Mutating a minibinder against a DUF5678 domain-containing protein

The target is a DUF5678 domain-containing protein from Candidatus Staskawiczbacteria.

Target sequence: MEENLVKTVDIGAIVNKGKRIYEKIKSKYQPKYNGKFLAIEVDSKDVFFADSSVKAVEAAKKKYPDKVFFVVKIGFSVNEIFSRLKKDAL

Starting binder sequence: SRIVRIMKEGIRKFNKKSSDPEEMAEYVHQLALNLFEGEPGISPETIEEYVATLVNVAESGSIEKLLKALEELA

A model of the two together, with the target as the first chain:
């Protein structure tokens, strides 16, 4: 499983595909669900909604145990997701 | 550990493709979430802490600090 993330699955490509899928659907979630998370399976385009990134991936893995997911915080970039935690960790 | 070794290899490969720290941070975010979820003995809260730590280090632009931060994880 994990070796597929390095050898056969390009995470960068999954991020690019996931962003394109998210752009098509984000209006269904923004601004009402800003701060919540989606995990997107990029081949099926199936979407998993949750209150945390880990819960979104957990839900996605129940249906697609061998897939890699693109995770996004609705309404936020990666830097915005962790800016508060970054300051607390310092 | 096996997850740490896999993550180091992925980070080194991605570093050959991109020098942008924001792209590395996003890569690390996705890689860590996909690898750590479901791992026995790691709570969801701990996963979020590990991901935040690694993303913050990746944003600094130092692959050496990022790889060291990975070595310090369980």
């Amino acid at each position: 499983m994990e070796e597929n993330l390095v050898k056969t699955v390009d995470i960068g490509a999954i991020v690019n595909k996931g962003k394109r899928i998210y752009e098509k659907i984000k209006s269904k979630y923004q601004p009402k669900y800003n701060g919540k998370f989606l995990a997107i399976e990029v081949d099926s385009k199936d979407v998993f909604f949750a209150d945390s990134s880990v819960k979104a991936v957990e839900a996605a893995k129940k249906k697609y145990p061998d897939k890699v997911f693109f995770v996004v915080k609705i309404g936020f970039s990666v830097n915005e997701i962790f800016s508060r935690l970054k300051k607390d960790a310092l | 550990s096996r997850i740490v070794r896999i993550m180091k290899e992925g980070i080194r490969k991605f570093n050959k493709k991109s020098s942008d720290p924001e792209e590395m941070a996003e890569y690390v975010h996705q890689l860590a979430l996909n690898l750590f979820e479901g791992e026995p003995g790691i709570s969801p809260e701990t996963i979020e802490e590990y991901v935040a730590t690694l993303v913050n280090v990746a944003e600094s632009g130092s692959i050496e600090k990022l790889l060291k931060a990975l070595e310090e994880l369980a």

All structures and binding changes here are computed predictions, not laboratory measurements.

Problem 1. Each trial alters the parent sequence, the best design so far, which is initially the starting binder. Binder Glu48, in helix 3, grazes target Ser52 and Val54. Does mutating Glu48 to Tyr strengthen predicted binding?

Solution. No, predicted binding gets weaker, and Glu48 stays. The variant cannot be placed reliably on the target, so its contacts are unknown. A bulky ring may fit poorly at this edge of the interface.

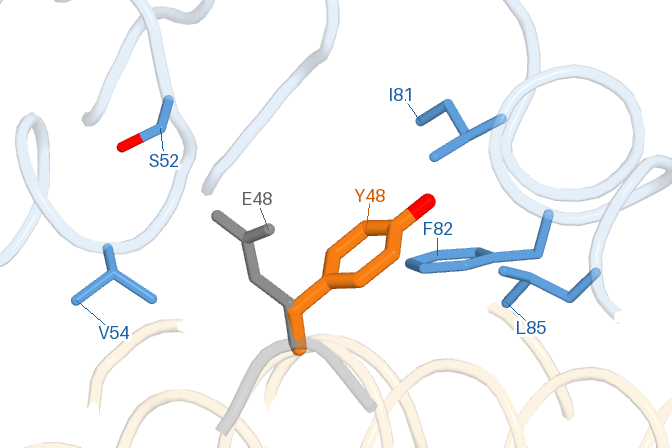
Binder Glu48 to Tyr, with the old side chain gray, the new one orange, and target residues including Ser52, Val54 and Phe82 blue. In every panel, a dashed line is a polar contact in that particular model; the text goes by what most predictions agree on, which may be fewer bonds.

Problem 2. Binder Glu26, in helix 2, rests against target Val15 and Val78 and forms a salt bridge with target Lys19. Does Glu26 to Arg sacrifice predicted binding strength?

Solution. Yes, predicted strength is sacrificed, and the mutation is dropped. No dependable model of the complex emerges, but reversing the charge probably turns attraction to target Lys19 into repulsion.

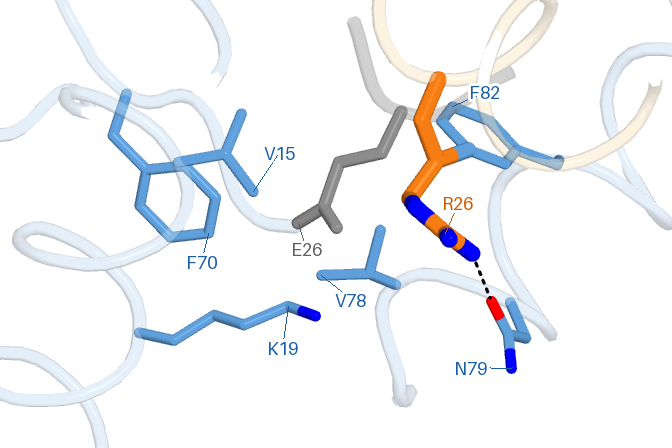
Binder Glu26 to Arg, with target Val15, Lys19 and Val78.

Problem 3. Binder Gln30, in helix 2, contacts target Val15, Phe70 and Val71 and hydrogen bonds to the Val71 backbone. Is the Gln30 to Lys variant predicted to bind more strongly?

Solution. No, it appears to bind far more weakly, so Gln30 remains. The variant's placement is uncertain. Lysine likely cannot reproduce the amide's hydrogen bonding, and it would bring a charge among nonpolar side chains.

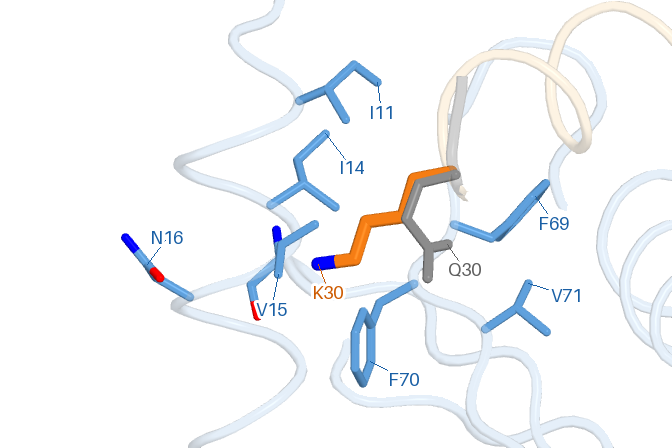
Binder Gln30 to Lys, overlaid on the parent's pose, with target Val15, Phe70 and Val71.

Problem 4. Binder Val51, in helix 3, lies against target Phe82. If Val51 to Tyr were the only difference from the parent sequence, would predicted binding remain the same?

Solution. No, it is predicted to decrease, and valine is kept. There is no trustworthy bound structure to inspect. Binder His29, Ala52 and Val55 also surround target Phe82, perhaps leaving too little room for tyrosine.

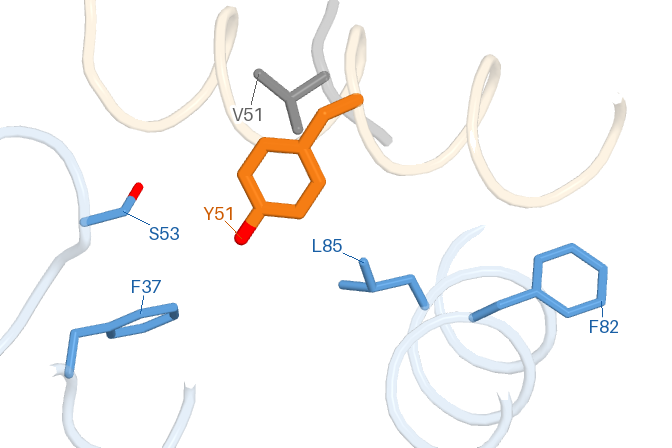
Binder Val51 to Tyr, with target Phe37, Ser53, Phe82 and Leu85.

Problem 5. Binder Glu22, in helix 2, hydrogen bonds to target Asn79. Is Glu22 to Asp expected to enhance or reduce affinity?

Solution. It is expected to do neither, and the parent sequence stands. The shorter aspartate makes no lasting target contact. Elsewhere, binder Tyr27 and Leu31 pick up target Thr8, while binder Ile6 trades target Val6 for Leu5. Either the lost hydrogen bond matters little or these changes offset it.

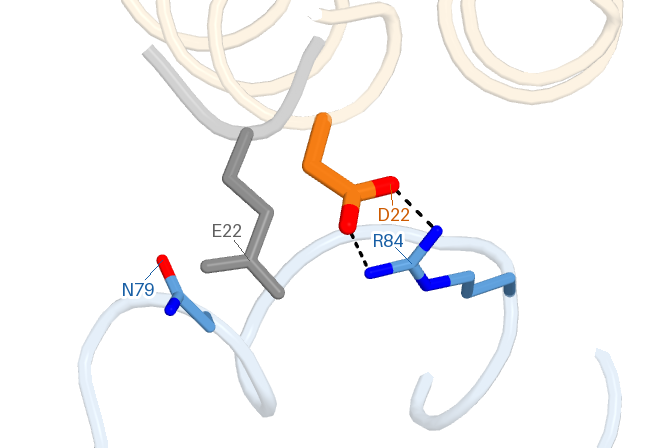
Binder Glu22 to Asp, with target Asn79 and Arg84.

Problem 6. Binder Ile47, in helix 3, touches target Val54. Suppose you need predicted binding at least as good as that of the parent sequence. Does Ile47 to Val clear that bar?

Solution. Yes, it roughly matches the parent in the prediction, but without a gain it is not carried forward. Valine still reaches target Val54, although binder Pro44 no longer does. A slightly smaller branched side chain seems sufficient here.

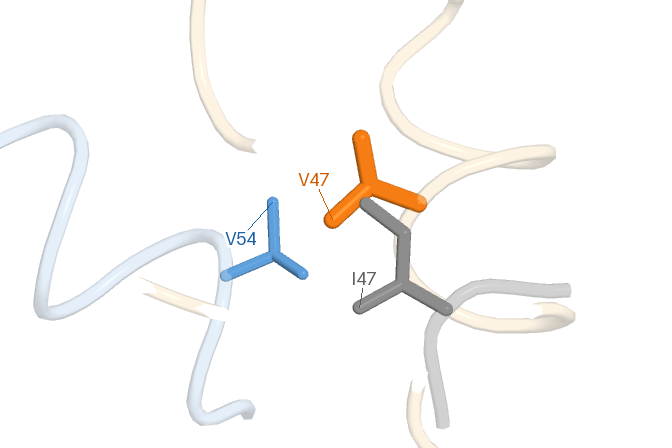
Binder Ile47 to Val, with target Val54.

Problem 7. Binder Leu31, in helix 2, sits against target Ile11. Does Leu31 to Ile strengthen modelled binding?

Solution. No, modelled binding gets weaker, and Leu31 stays. The variant finds no convincing position on the target. Since both residues are nonpolar and equal in size, shape is the likely cause: isoleucine branches closer to the backbone, which changes its packing and suits a helix less well.

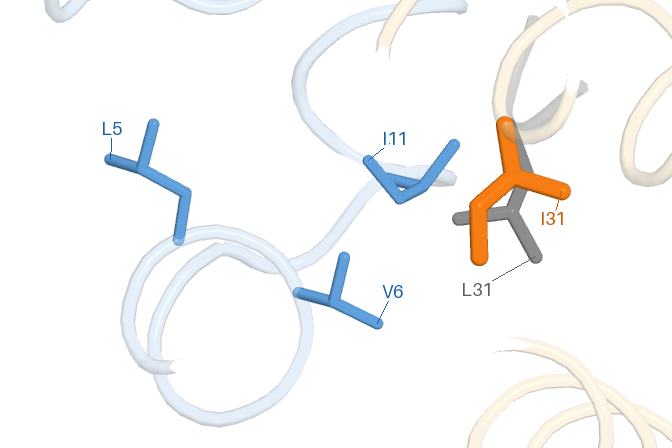
Binder Leu31 to Ile, with target Leu5, Val6 and Ile11.

Problem 8. Binder Leu35, in helix 2, contacts target Glu2. Does Leu35 to Thr sacrifice predicted binding strength?

Solution. No, predicted strength improves, and Thr35 enters the parent sequence. Threonine only brushes target Val6, but binder Arg2 gains a salt bridge with target Glu3 and binder Ile6 moves from target Val6 to Lys7. Some contacts with target Glu58 and Lys61 are lost. A smaller side chain may let the target's N-terminal segment settle better against helix 1 of the binder.

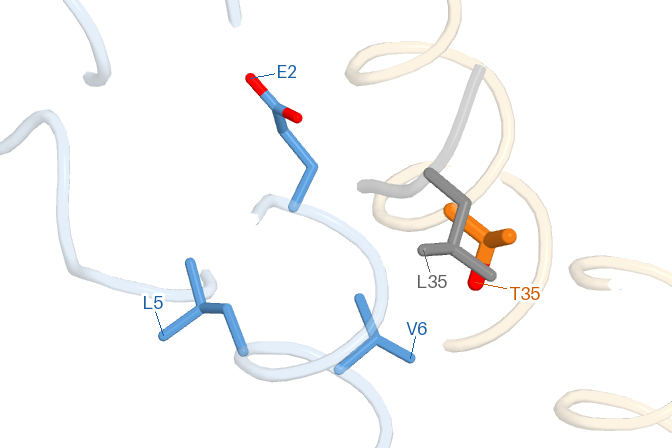
Binder Leu35 to Thr, with target Glu2, Leu5 and Val6.

Problem 9. Binder Tyr27, in helix 2, lies over target Ile11 and Gly12. Is the Tyr27 to Leu variant predicted to bind more strongly?

Solution. No, it appears to bind more weakly and is set aside. Leucine scarcely reaches target Ile11, the binder shifts, and its Arg2 and Ile6 lose target Glu3 and Lys7, respectively. A broad ring probably covers the surface left open by glycine better than leucine can.

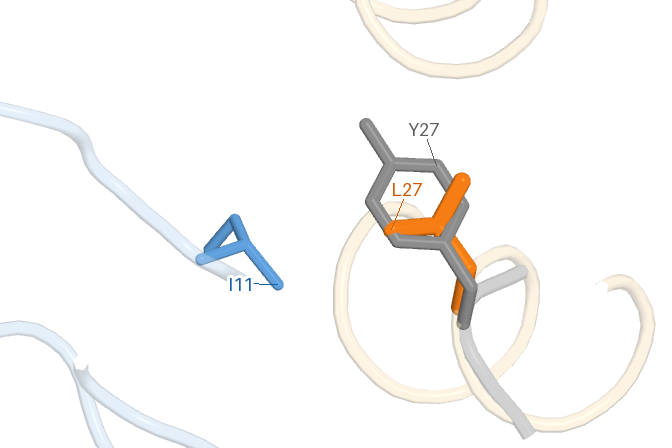
Binder Tyr27 to Leu, with target Ile11 and the old binder overlaid on the new pose.

Problem 10. Binder Tyr27 therefore still covers target Ile11 and Gly12. If Tyr27 to His were the only difference from the parent sequence, would predicted binding remain the same?

Solution. No, it is predicted to fall sharply, and tyrosine is retained. The modelled complex is too uncertain to supply contacts. Histidine is aromatic but smaller and more polar, so both trials at this position suggest a need for a large, mostly nonpolar ring.

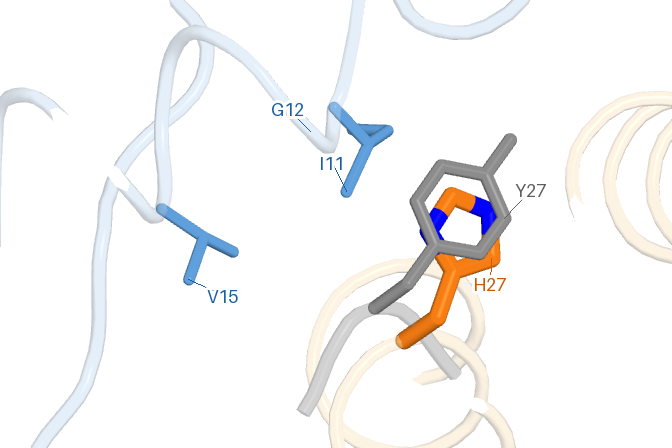
Binder Tyr27 to His, with target Ile11, Gly12 and Val15.

Problem 11. Binder Glu37, in helix 2, touches target Val57 and forms a salt bridge with target Lys61, while lying near the like charge of target Glu58. Is Glu37 to Met expected to enhance or reduce affinity?

Solution. It is expected to enhance affinity greatly, and Met37 joins Thr35 in the parent sequence. Methionine lies against target Val54 and Val57. Binder Thr35 now rests on target Val6 and hydrogen bonds through its own backbone to target Asn4. Removing the repulsion and fitting a flexible nonpolar chain against the valines apparently outweighs the lost salt bridge.

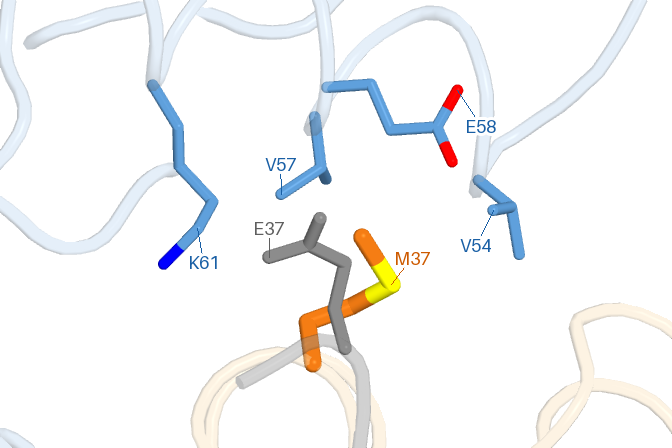
Binder Glu37 to Met, with target Val54, Val57, Glu58 and Lys61.

Problem 12. Binder Thr35 contacts target Val6, with its backbone bonded to target Asn4. You need predicted binding no weaker than that of the parent sequence. Does Thr35 to Glu meet that standard?

Solution. No, it is predicted to fall far short, so Thr35 stays. Glutamate gives up these contacts and merely skims target Lys7. Binder Glu39 also loses a hydrogen bond to target Asn4. The longer, charged side chain probably disturbs the close fit of the target's N-terminal segment.

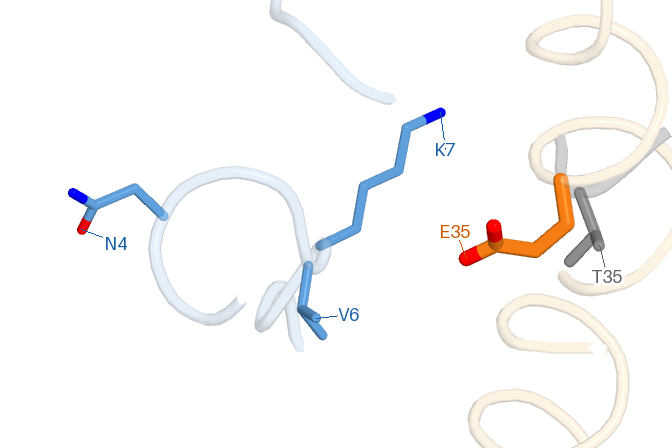
Binder Thr35 to Glu, with target Asn4, Val6 and Lys7.

Problem 13. Binder Pro44, early in helix 3, touches target Val54. Does Pro44 to Ile strengthen predicted binding?

Solution. No, predicted binding gets much weaker, and proline is kept. Isoleucine still touches target Val54, as binder Leu33 now does, but binder Ile47 loses that contact and binder Thr35 loses target Val6. These changes do not readily explain so large a drop. Proline's rigid backbone may help set the start of the helix.

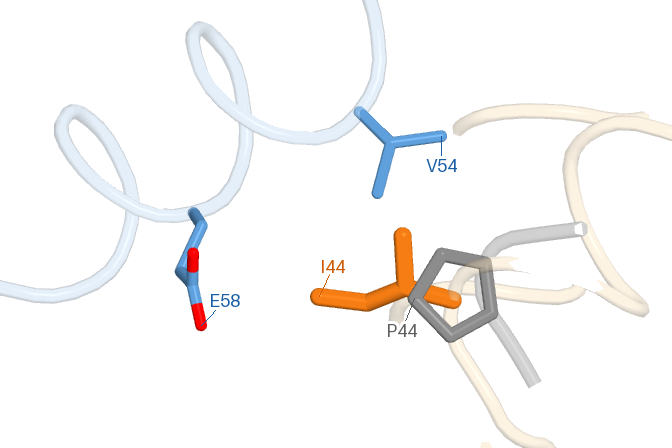
Binder Pro44 to Ile, with target Val54 and Glu58.

Problem 14. Binder Glu59, in helix 3, contacts target Asn79 and forms a salt bridge with target Lys86. Does Glu59 to Lys sacrifice modelled binding strength?

Solution. No, modelled strength improves, and Lys59 is carried forward with Thr35 and Met37. Lysine keeps the contact with target Asn79 and hydrogen bonds to the backbone of target Val78, Asn79 and Ile81. Binder His29 also gains target Ile81. The ammonium group seems to gain more from this cluster of carbonyl oxygens than glutamate does from its salt bridge.

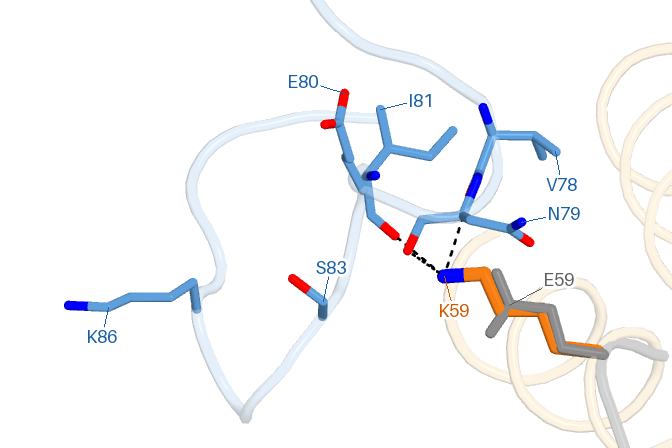
Binder Glu59 to Lys, with target Val78, Asn79, Ile81 and Lys86.

Problem 15. Binder Lys59 now bonds to the backbone of target Val78, Asn79 and Ile81. Is the Lys59 to Arg variant predicted to bind more strongly?

Solution. No, it appears to bind more weakly, so Lys59 remains. Arginine bonds instead to target Asn79 and the backbone of target Phe82, while binder Asn56 loses its own bond to that backbone. Positive charge alone seems insufficient: the broad, flat guanidinium group probably fits this loop less well than lysine's compact tip.

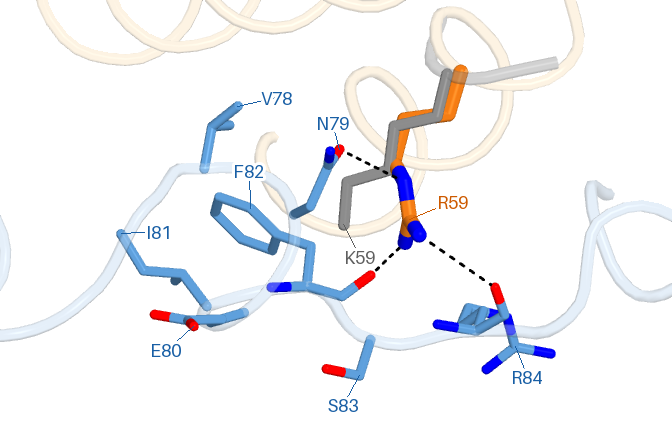
Binder Lys59 to Arg, with target Val78, Asn79, Ile81 and Phe82.

Problem 16. Binder Thr35 still meets target Asn4 and Val6. If Thr35 to Met were the only difference from the parent sequence, would computed binding remain the same?

Solution. No, computed binding would decrease greatly, and the mutation is discarded. Methionine holds no stable target contact, binder Ile6 loses target Val6, and binder Glu39 loses target Asn4. Leucine, glutamate and methionine all fare worse than threonine here, which points to size or shape more than charge.

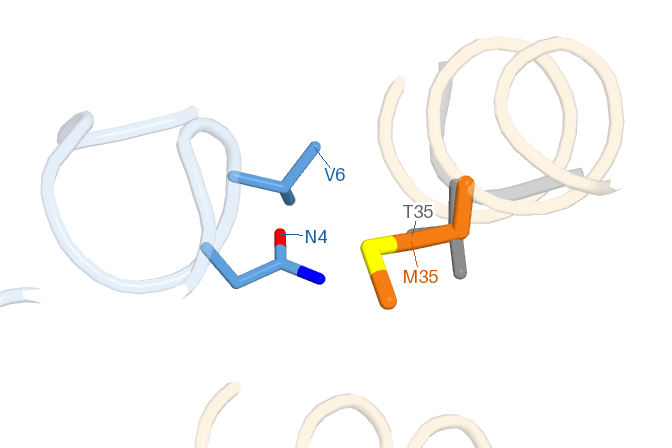
Binder Thr35 to Met, with target Asn4 and Val6.

Problem 17. Binder Met37 rests on target Val54 and Val57. Is Met37 to Leu expected to enhance or reduce affinity?

Solution. It is expected to reduce affinity steeply, and Met37 stays. Leucine touches the same valines and adds a hydrogen bond from its backbone to target Lys61. However, binder Leu33, Ile47 and Lys59 lose contacts with target Val57, Val54 and Ile81, respectively. Its branched shape may displace neighbours that the more pliable methionine accommodates.

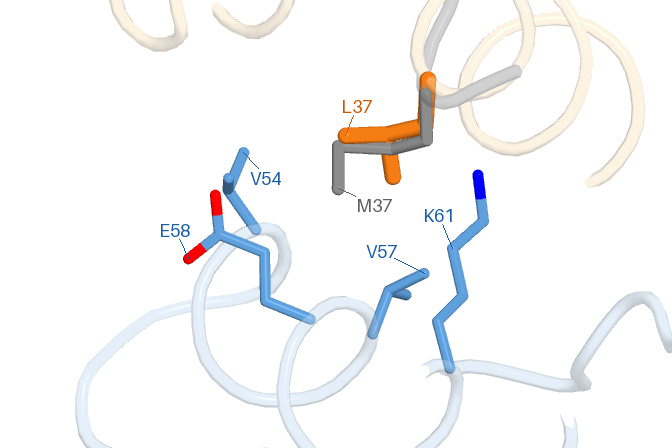
Binder Met37 to Leu, with target Val54, Val57 and Lys61.

Problem 18. Binder Asn34, in helix 2, touches target Val68 and hydrogen bonds to the backbone of target Phe69. You need predicted binding that at least equals the parent's. Does Asn34 to Ser clear that bar?

Solution. No, the prediction puts it far below, and asparagine is retained. Serine loses the hydrogen bond and makes only glancing contacts with target Asn4, Val6, Ile11, Val68 and Phe69. Its hydroxyl can form hydrogen bonds, but the side chain is probably too short to make this one.

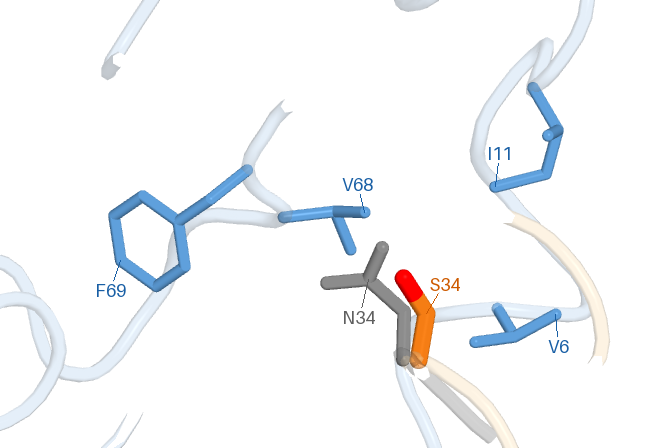
Binder Asn34 to Ser, with target Val6, Ile11, Val68 and Phe69.

Problem 19. Binder Asn34 thus keeps its hold on target Val68 and the Phe69 backbone. Does Asn34 to Gly strengthen predicted binding?

Solution. No, predicted binding gets far weaker, and the parent sequence stands. Glycine only grazes target Asn4 and Val6, and new contacts from binder Leu33 and Glu48 to target Ser53 do not compensate. As with serine, the missing bond to the target backbone is a likely cause. Glycine may also loosen the helix.

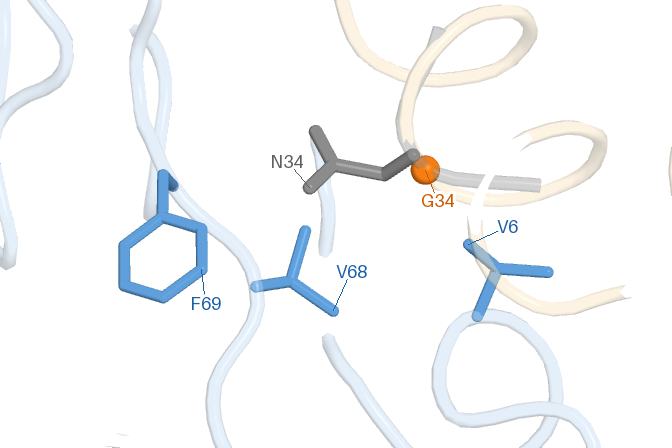
Binder Asn34 to Gly, with target Val6, Val68 and Phe69.

The best design combines Leu35 to Thr, Glu37 to Met and Glu59 to Lys. It is predicted to bind far better than the starting binder, and its interface is modelled with confidence.

Final binder sequence: SRIVRIMKEGIRKFNKKSSDPEEMAEYVHQLALNTFMGEPGISPETIEEYVATLVNVAKSGSIEKLLKALEELA

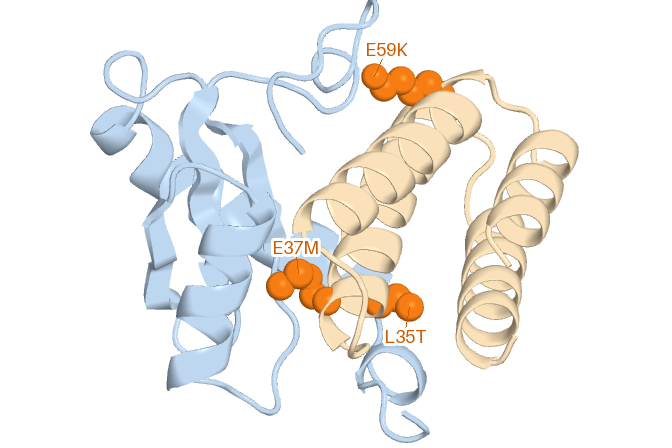
The whole final complex, with the target pale blue, the binder pale orange and the side chains that differ from the start as orange spheres.

The predictions favor a binder whose helices 2 and 3 cover the target's nonpolar patches with closely fitting side chains. Target Ile11 and Gly12 suit a large ring at binder position 27, with leucine at 31 alongside. Target Val54 and Val57 suit a flexible methionine at binder position 37, supported by proline at 44 and either isoleucine or valine at 47. Beside target Phe82, binder position 51 does better with a small valine than with tyrosine.

They also favor polar side chains that reach the target's backbone: binder Gln30 to target Val71, binder Asn34 to target Phe69, and binder Lys59 to the target loop from Val78 to Ile81. An acidic residue at binder position 26 complements target Lys19, and a compact threonine at binder position 35 suits the target's N-terminal segment. Binder position 22 accepts either glutamate or aspartate.

On the binder, the predictions argue against positive charge at 26 or 30, tyrosine at 48 or 51, smaller residues at 27 or 34, and longer ones at 35. Even conservative mutations at 31, 37 and 59 weaken modelled binding, so at these positions the exact shape of a side chain appears to matter as well as its chemical class.